Student: The target is an SMI1/KNR4 family protein from Capnocytophaga sputigena, or possibly one domain of it: MNYLKKLQQSDEFEYCEGATAEEIQIVETSLGVLLPKAYVKFLNECGSCNFGDTYINGVYKEDGTLSYPVVELTKQLREELNVPDDFLVLNYEINEYLILYKVSKNRYSQRFKSI

The starting binder is this antibody Fv: VH: EVQLVQSGAEVKKPGASVKVSCKASGYTSSKDSVYWVRQAPGQGLEWIGEIDLEDLKKNFNEKFKSRATLTVDTSTSTAYLELSSLRSEDTAVYYCARIHLRIYWGQGTLVTVSS VL: DIQMTQSPSSLSASVGDRVTITCKASQNIDDDLAWFQQKPGKAPKGLIRSGDILLSGVPSRFSGSGSGTDFTLTISSLQPEDFATYYCQQFYSDVYTFGQGTKVEIK

The predicted pose of the binder on its target:
Amino acid sequence: MNYLKKLQQSDEFEYCEGATAEEIQIVETSLGVLLPKAYVKFLNECGSCNFGDTYINGVYKEDGTLSYPVVELTKQLREELNVPDDFLVLNYEINEYLILYKVSKNRYSQRFKSI
Amino acid sequence: EVQLVQSGAEVKKPGASVKVSCKASGYTSSKDSVYWVRQAPGQGLEWIGEIDLEDLKKNFNEKFKSRATLTVDTSTSTAYLELSSLRSEDTAVYYCARIHLRIYWGQGTLVTVSS
Amino acid sequence: DIQMTQSPSSLSASVGDRVTITCKASQNIDDDLAWFQQKPGKAPKGLIRSGDILLSGVPSRFSGSGSGTDFTLTISSLQPEDFATYYCQQFYSDVYTFGQGTKVEIK
Repeated sequence: MNYLKKLQQSDEFEYCEGATAEEIQIVETSLGVLLPKAYVKFLNECGSCNFGDTYINGVYKEDGTLSYPVVELTKQLREELNVPDDFLVLNYEINEYLILYKVSKNRYSQRFKSI
Repeated sequence: EVQLVQSGAEVKKPGASVKVSCKASGYTSSKDSVYWVRQAPGQGLEWIGEIDLEDLKKNFNEKFKSRATLTVDTSTSTAYLELSSLRSEDTAVYYCARIHLRIYWGQGTLVTVSS
Repeated sequence: DIQMTQSPSSLSASVGDRVTITCKASQNIDDDLAWFQQKPGKAPKGLIRSGDILLSGVPSRFSGSGSGTDFTLTISSLQPEDFATYYCQQFYSDVYTFGQGTKVEIK
């Protein structure tokens, strides 16, 4: 089932212009991680999004504006909350919730084989 | 942003050893891996082995395991491949590659084994 | 070791042609496959990672598909600079085997 396509048809789902391969690489190099395939597809198709009041940060790209909220937020919380360097921070609402996404540190090999 | 510079061409006799160096400059990470590939004249790419720079574990193509030695000098950002008991069929261009967020390649080192 | 078999081993094509190259793994490798381009006398250049993720700086005429054992590299409209040898490489096991290569030549 294509959940992203189904969400894109909802009036409550908002998204921006999708990220290019170059912009996605900037996320990877800035955070020192290889992004999971599902998140790469999200960045490529949506950039960033919200459904109602819940935001999923990515690459923000609209009306000639380009920024990297996932990079900014992840770097901030790695420093402030000691979020490990193998996580992305997709959203943070102070005193409410923190949305994390575990990522691989290794490139091309999606894993060191778990033992 | 990462450059890999390999040592110069080598001419060796059968039974000798060769040690090829691969020096990294620019941005590097302790999370990188370095692997080695060779290409005999007119042939395809052949993977030799890898050293993981984070934990120093090594993996080898079984064909080379008894003759290949992989080392790294972290103080100079230089990786080494040593291949012993050379034969004429070891004549090839030897490449290093550094894996992090992308794969960066050295320029290649021609090793010629002839009597 | 995981064997990677490319097809065809060579092909002749004209500028503008759609070119399809396949890579078959001897066992499941999930999507841990990359595609490389190599021109004579040069080091390989990465094109695709994870089966279908286009690397930065690679023209959009290149695409990848597949998972498991069967993978495809497609060039939608062949350009003069695309005449090269193409390799797949798996990263699923600890021994990162290459396919034998596919040479794309001018017809």

Where is the site?

Tutor: It spans the target's helical residues E22, Q25, E28 and K37, and loops around L34 and Y108. Numbering runs sequentially along each chain, with no antibody scheme. All structures and binding effects here are predicted, not measured. The starting binder is our template until a design beats it.

Student: How does a design with heavy H100L and I103V, both in CDR-H3, fare?

Tutor: Far worse in the prediction, with no reliable pose. Heavy H100 has no steady contact, while I103 rests against target Y108. Valine may reach less well, but either swap could be responsible.

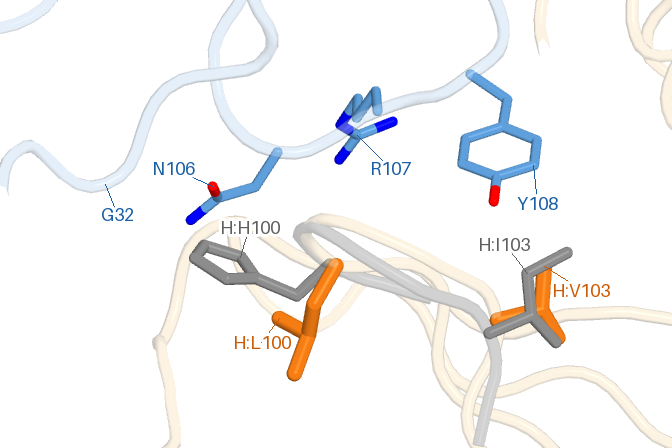
Heavy I103V and H100L near target R107 and Y108, with old side chains gray, new ones orange and target residues blue. Here and below, any dashes link polar atoms that lie close in one sampled model; a bond that most other predictions lack is treated as absent in the text.

Student: Is light L54K, in CDR-L2, a stronger or weaker binder?

Tutor: Neither, it is predicted about level with the template. Leucine and lysine both just graze target A21. A salt bridge appears between heavy E50 and target K113, without evident benefit.

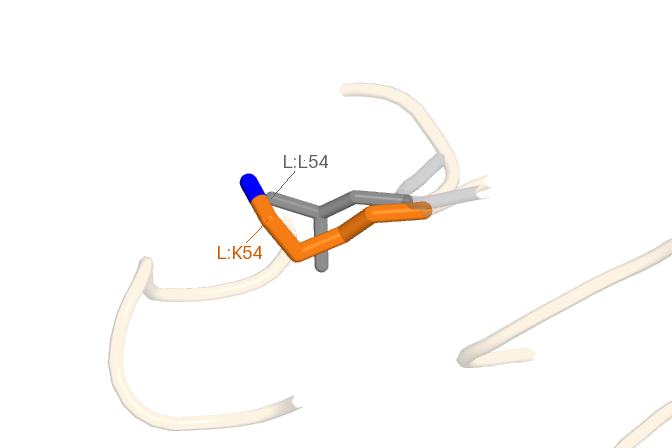
Light L54K, with no target residue close enough to draw.

Student: How do heavy H100L and L101D alter recognition?

Tutor: Predicted recognition worsens greatly, leaving no dependable pose. Heavy L101 lies against target E28, T29, G32 and V33. Aspartate would bring negative charge beside E28, though H100L may also contribute.

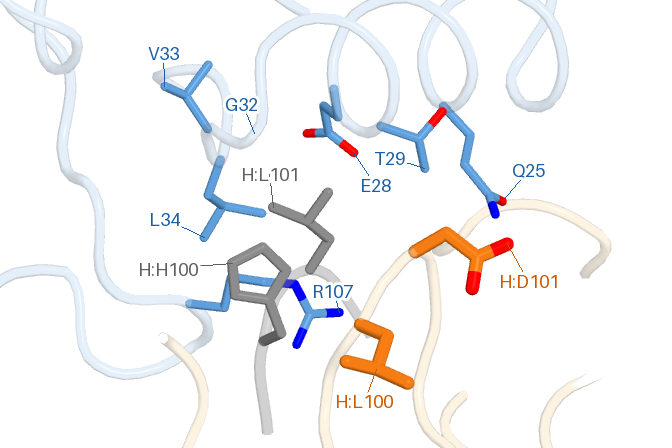
Heavy L101D and H100L, laid onto the earlier pose, near target E28, T29 and V33.

Student: How does heavy L101W with light S56K fare?

Tutor: Far worse, by prediction, and the pose is uncertain. Tryptophan may be too bulky for the leucine's spot. Lysine replaces a small CDR-L2 serine that hydrogen-bonds to target Q25, so there is another suspect.

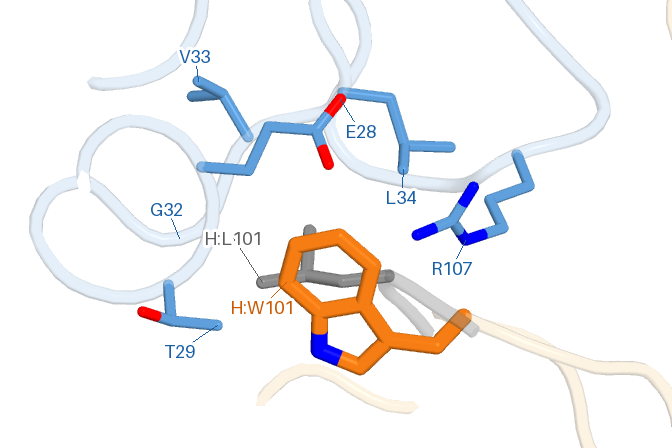
Heavy L101W near target E28, T29, G32 and V33.

Student: Is heavy I103L with light Y92R stronger or weaker?

Tutor: Weaker, as modelled, with no trustworthy pose. Leucine reshapes a side chain touching target Y108, and arginine adds charge at a CDR-L3 position without steady contact. Their effects cannot be separated.

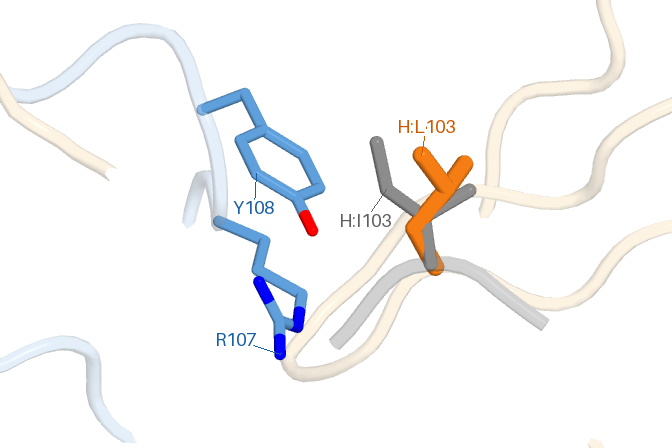
Heavy I103L near target R107 and Y108.

Student: How does heavy I99Q, in CDR-H3, alter recognition?

Tutor: Predicted recognition improves, so this becomes the template. Isoleucine only brushes target R107 and Y108. Glutamine lies against R107 and hydrogen-bonds to the backbone of Y108 and S109, and to S109 itself. Its amide seems to suit the loop's polar groups. The pose shifts: heavy K31 bonds to the target R107 backbone, while light S56 and G57 lose their bonds to target Q25 and E22.

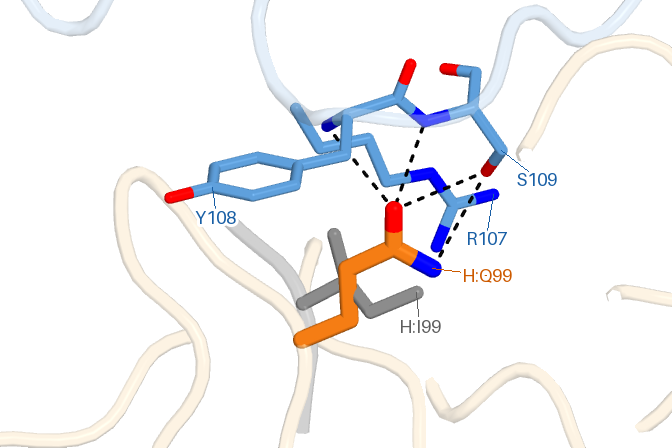
Heavy I99Q near target R107, Y108 and S109.

Student: How do light S56G and F91Y fare?

Tutor: Worse, in the prediction. Glycine trades packing on target E22 and Q25 for a backbone hydrogen bond to Q25. In CDR-L3, tyrosine touches target Y108 and S109 as phenylalanine does. Heavy Q99 loses its bonds to the loop backbone, which may explain the decline.

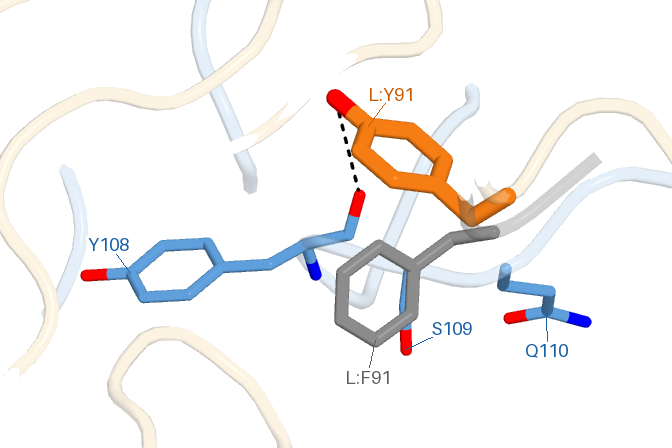
Light F91Y near target Y108, S109 and Q110.

Student: Is light S56A stronger or weaker?

Tutor: It is predicted stronger, and joins heavy I99Q in the template. Alanine keeps the packing on target E22 and Q25, where serine's hydroxyl no longer has a bond to lose. Light G57 regains its backbone bond to E22, perhaps helping, although heavy D52 loses a salt bridge to target R111.

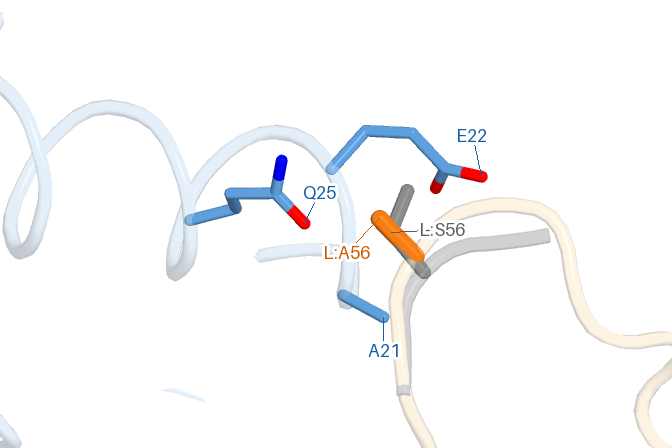
Light S56A near target A21, E22 and Q25.

Student: How do light L55F and D94G alter recognition?

Tutor: Modelled recognition worsens sharply, and no convincing pose emerges. Light L55 skims target A21 and Y108, and D94 has no steady contact. Such sparse contacts don't explain the result.

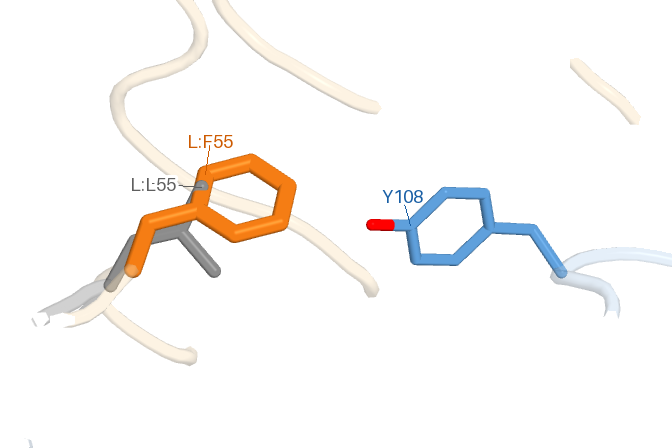
Light L55F near target Y108.

Student: How does light L54Y fare?

Tutor: Far worse, as computed, without a reliable pose. The leucine hardly meets target A21, so contacts offer little explanation. Since lysine is tolerated here, a rigid ring may disturb CDR-L2.

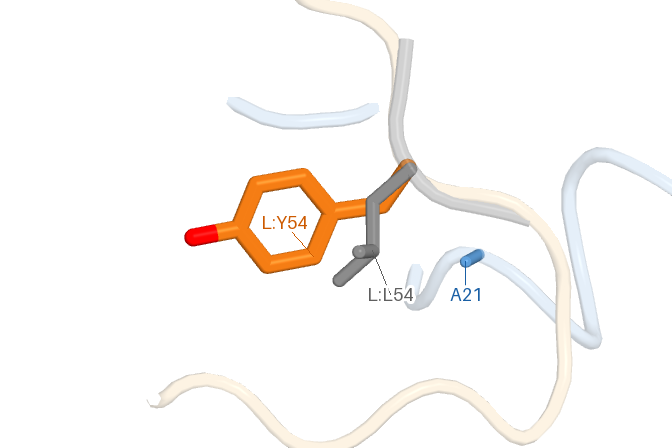
Light L54Y near target A21.

Student: Is heavy R102Y with light S50T stronger or weaker?

Tutor: Stronger in the prediction, so both enter the template. In CDR-H3, arginine hydrogen-bonds to target Q25 and forms a salt bridge with E28. Tyrosine lies against both, hydrogen-bonds to E28 and also reaches L34 and Y108, plausibly filling a partly hydrophobic patch. In CDR-L2, threonine still touches target K37 but loses serine's backbone bond to it. Neither swap can take sole credit.

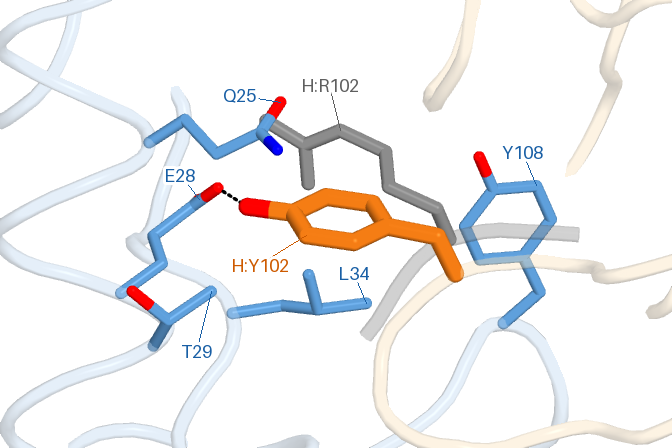
Heavy R102Y near target Q25, E28, L34 and Y108.

Student: How does heavy Q99L alter recognition?

Tutor: Predicted recognition worsens greatly. Leucine touches target Y108, but its side chain cannot make glutamine's hydrogen bonds to the loop. The pose shifts, and heavy K31 loses its bond to target R107.

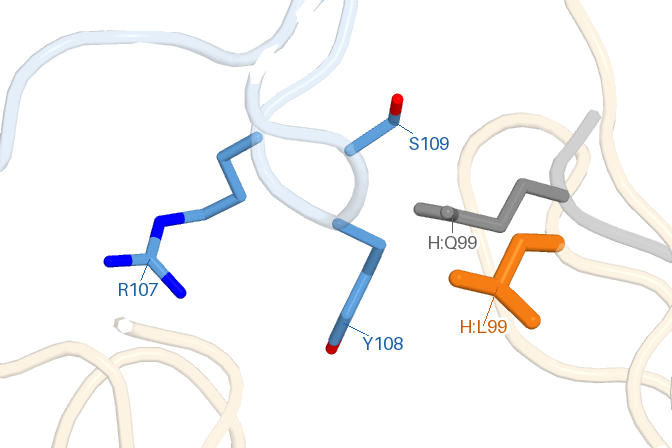
Heavy Q99L near target R107, Y108 and S109.

Student: How does heavy L101D with light A56G fare?

Tutor: Far worse, by prediction, with no credible pose. Heavy L101 now covers target T29, G32, V33, L34 and N106, a surface that probably suits a charge poorly. Glycine also removes the methyl beside target E22 and Q25, so blame may be shared.

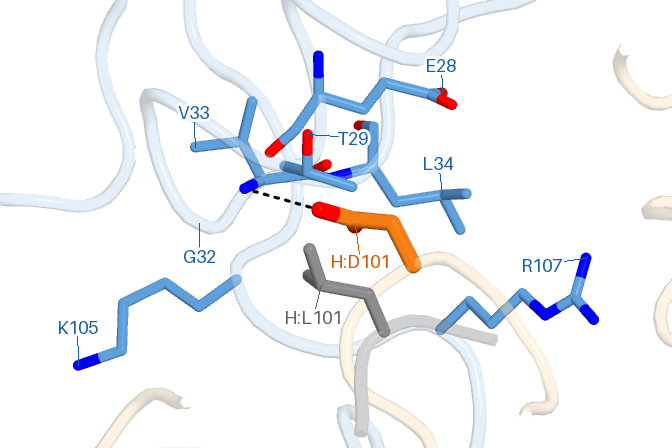
Heavy L101D near target T29, G32, V33 and L34.

Student: Is heavy L101G with light A56S stronger or weaker?

Tutor: Much weaker, as modelled. Glycine keeps no steady contact, while serine retains the packing on target E22 and Q25. The pose shifts, bringing heavy E54 near the like-charged target D85 and costing heavy Q99 its bond to the target Y108 backbone.

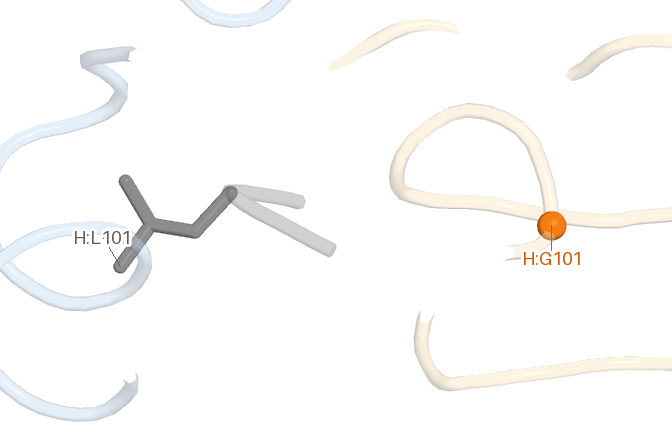
Heavy L101G, with the old binder laid onto the new pose and no target residue close enough to draw.

Student: How does heavy Y102F alter recognition?

Tutor: Computed recognition worsens greatly. Only the hydroxyl goes, yet the pose shifts and the ring loses steady contact with target Q25, E28, L34 and Y108. The hydrogen bond to E28 probably anchors it.

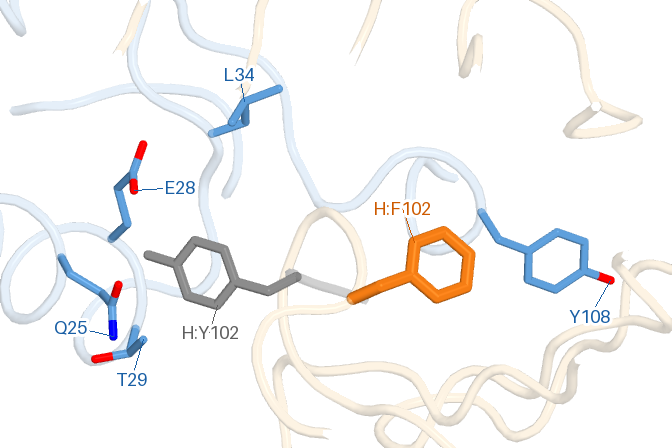
Heavy Y102F near target Q25, E28, L34 and Y108.

Student: How does heavy Q99Y fare?

Tutor: Far worse, in the prediction. Tyrosine merely grazes target Y108 and R111, glutamine's hydrogen bonds vanish, and heavy Y102 leaves target L34 and Y108. A hydroxyl on a bulky ring apparently cannot replace the flexible amide.

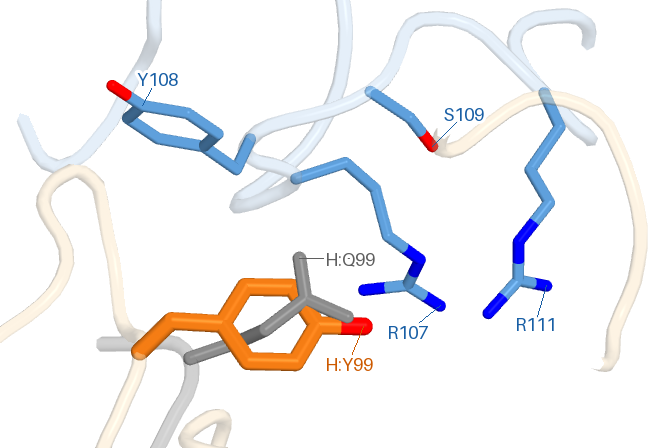
Heavy Q99Y near target R107, Y108, S109 and R111.

Student: Is heavy D32N with light R49I stronger or weaker?

Tutor: It is predicted much weaker, with no dependable pose. Heavy D32, in CDR-H1, only brushes target R107. Light R49, a framework residue, lies against target L34 and Y108 and forms a salt bridge with E28, which isoleucine cannot. That is the likelier cause, though it isn't isolated.

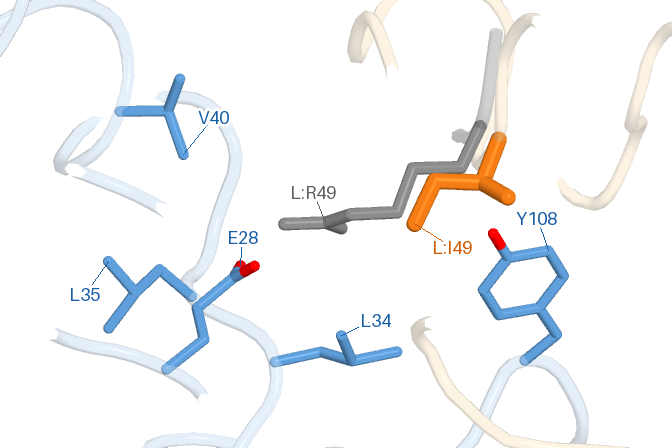
Light R49I, laid onto the earlier pose, near target E28, L34 and Y108.

Student: How does light A56S alter recognition?

Tutor: Predicted recognition is about unchanged, so the template keeps alanine. Both residues rest on target E22 and Q25. Alanine's earlier advantage may therefore depend on context, and heavy L101G probably causes the drop when paired with this swap.

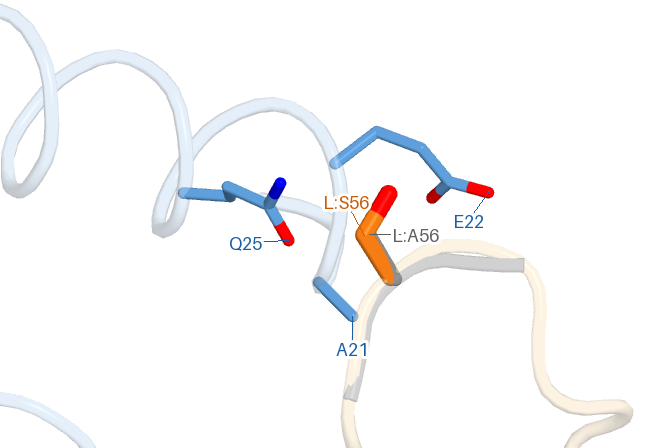
Light A56S near target A21, E22 and Q25.

Student: Which design is best overall?

Tutor: The one carrying heavy I99Q and R102Y with light S50T and S56A: VH: EVQLVQSGAEVKKPGASVKVSCKASGYTSSKDSVYWVRQAPGQGLEWIGEIDLEDLKKNFNEKFKSRATLTVDTSTSTAYLELSSLRSEDTAVYYCARQHLYIYWGQGTLVTVSS VL: DIQMTQSPSSLSASVGDRVTITCKASQNIDDDLAWFQQKPGKAPKGLIRTGDILLAGVPSRFSGSGSGTDFTLTISSLQPEDFATYYCQQFYSDVYTFGQGTKVEIK

It is predicted to bind far better than the start, with moderate confidence in its interface.

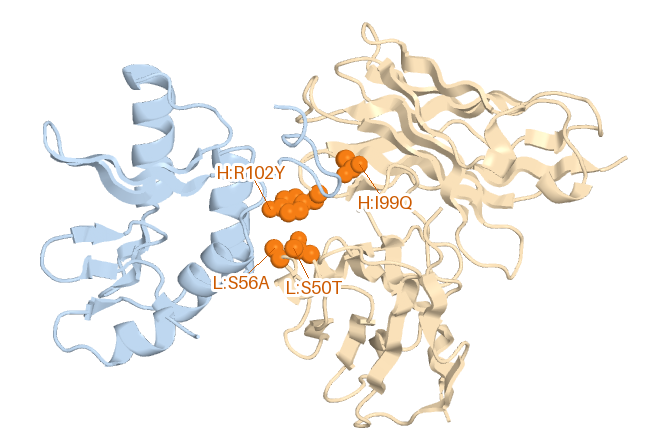
The final complex, with the target pale blue, the binder pale orange and side chains that differ from the start as orange spheres.

Student: What does this target want from a binder?

Tutor: The predictions favor a CDR-H3 that joins hydrogen bonding to close packing. That means glutamine at heavy 99 for the target's R107 to S109 loop, leucine at heavy 101 over target V33 and L34, and tyrosine at heavy 102 for target E28 and Y108. Small alanine or serine suits light 56.

The best model also keeps heavy I103 and light F91 against target Y108, light R49 paired with target E28, and light D31 and D52 paired with target K37, though none is tested alone.

The predictions disfavor hydrophobic or aromatic residues at heavy 99, losing the hydroxyl at heavy 102, and tyrosine at light 54. Less certainly, because they come with other swaps, they argue against aspartate, tryptophan or glycine at heavy 101.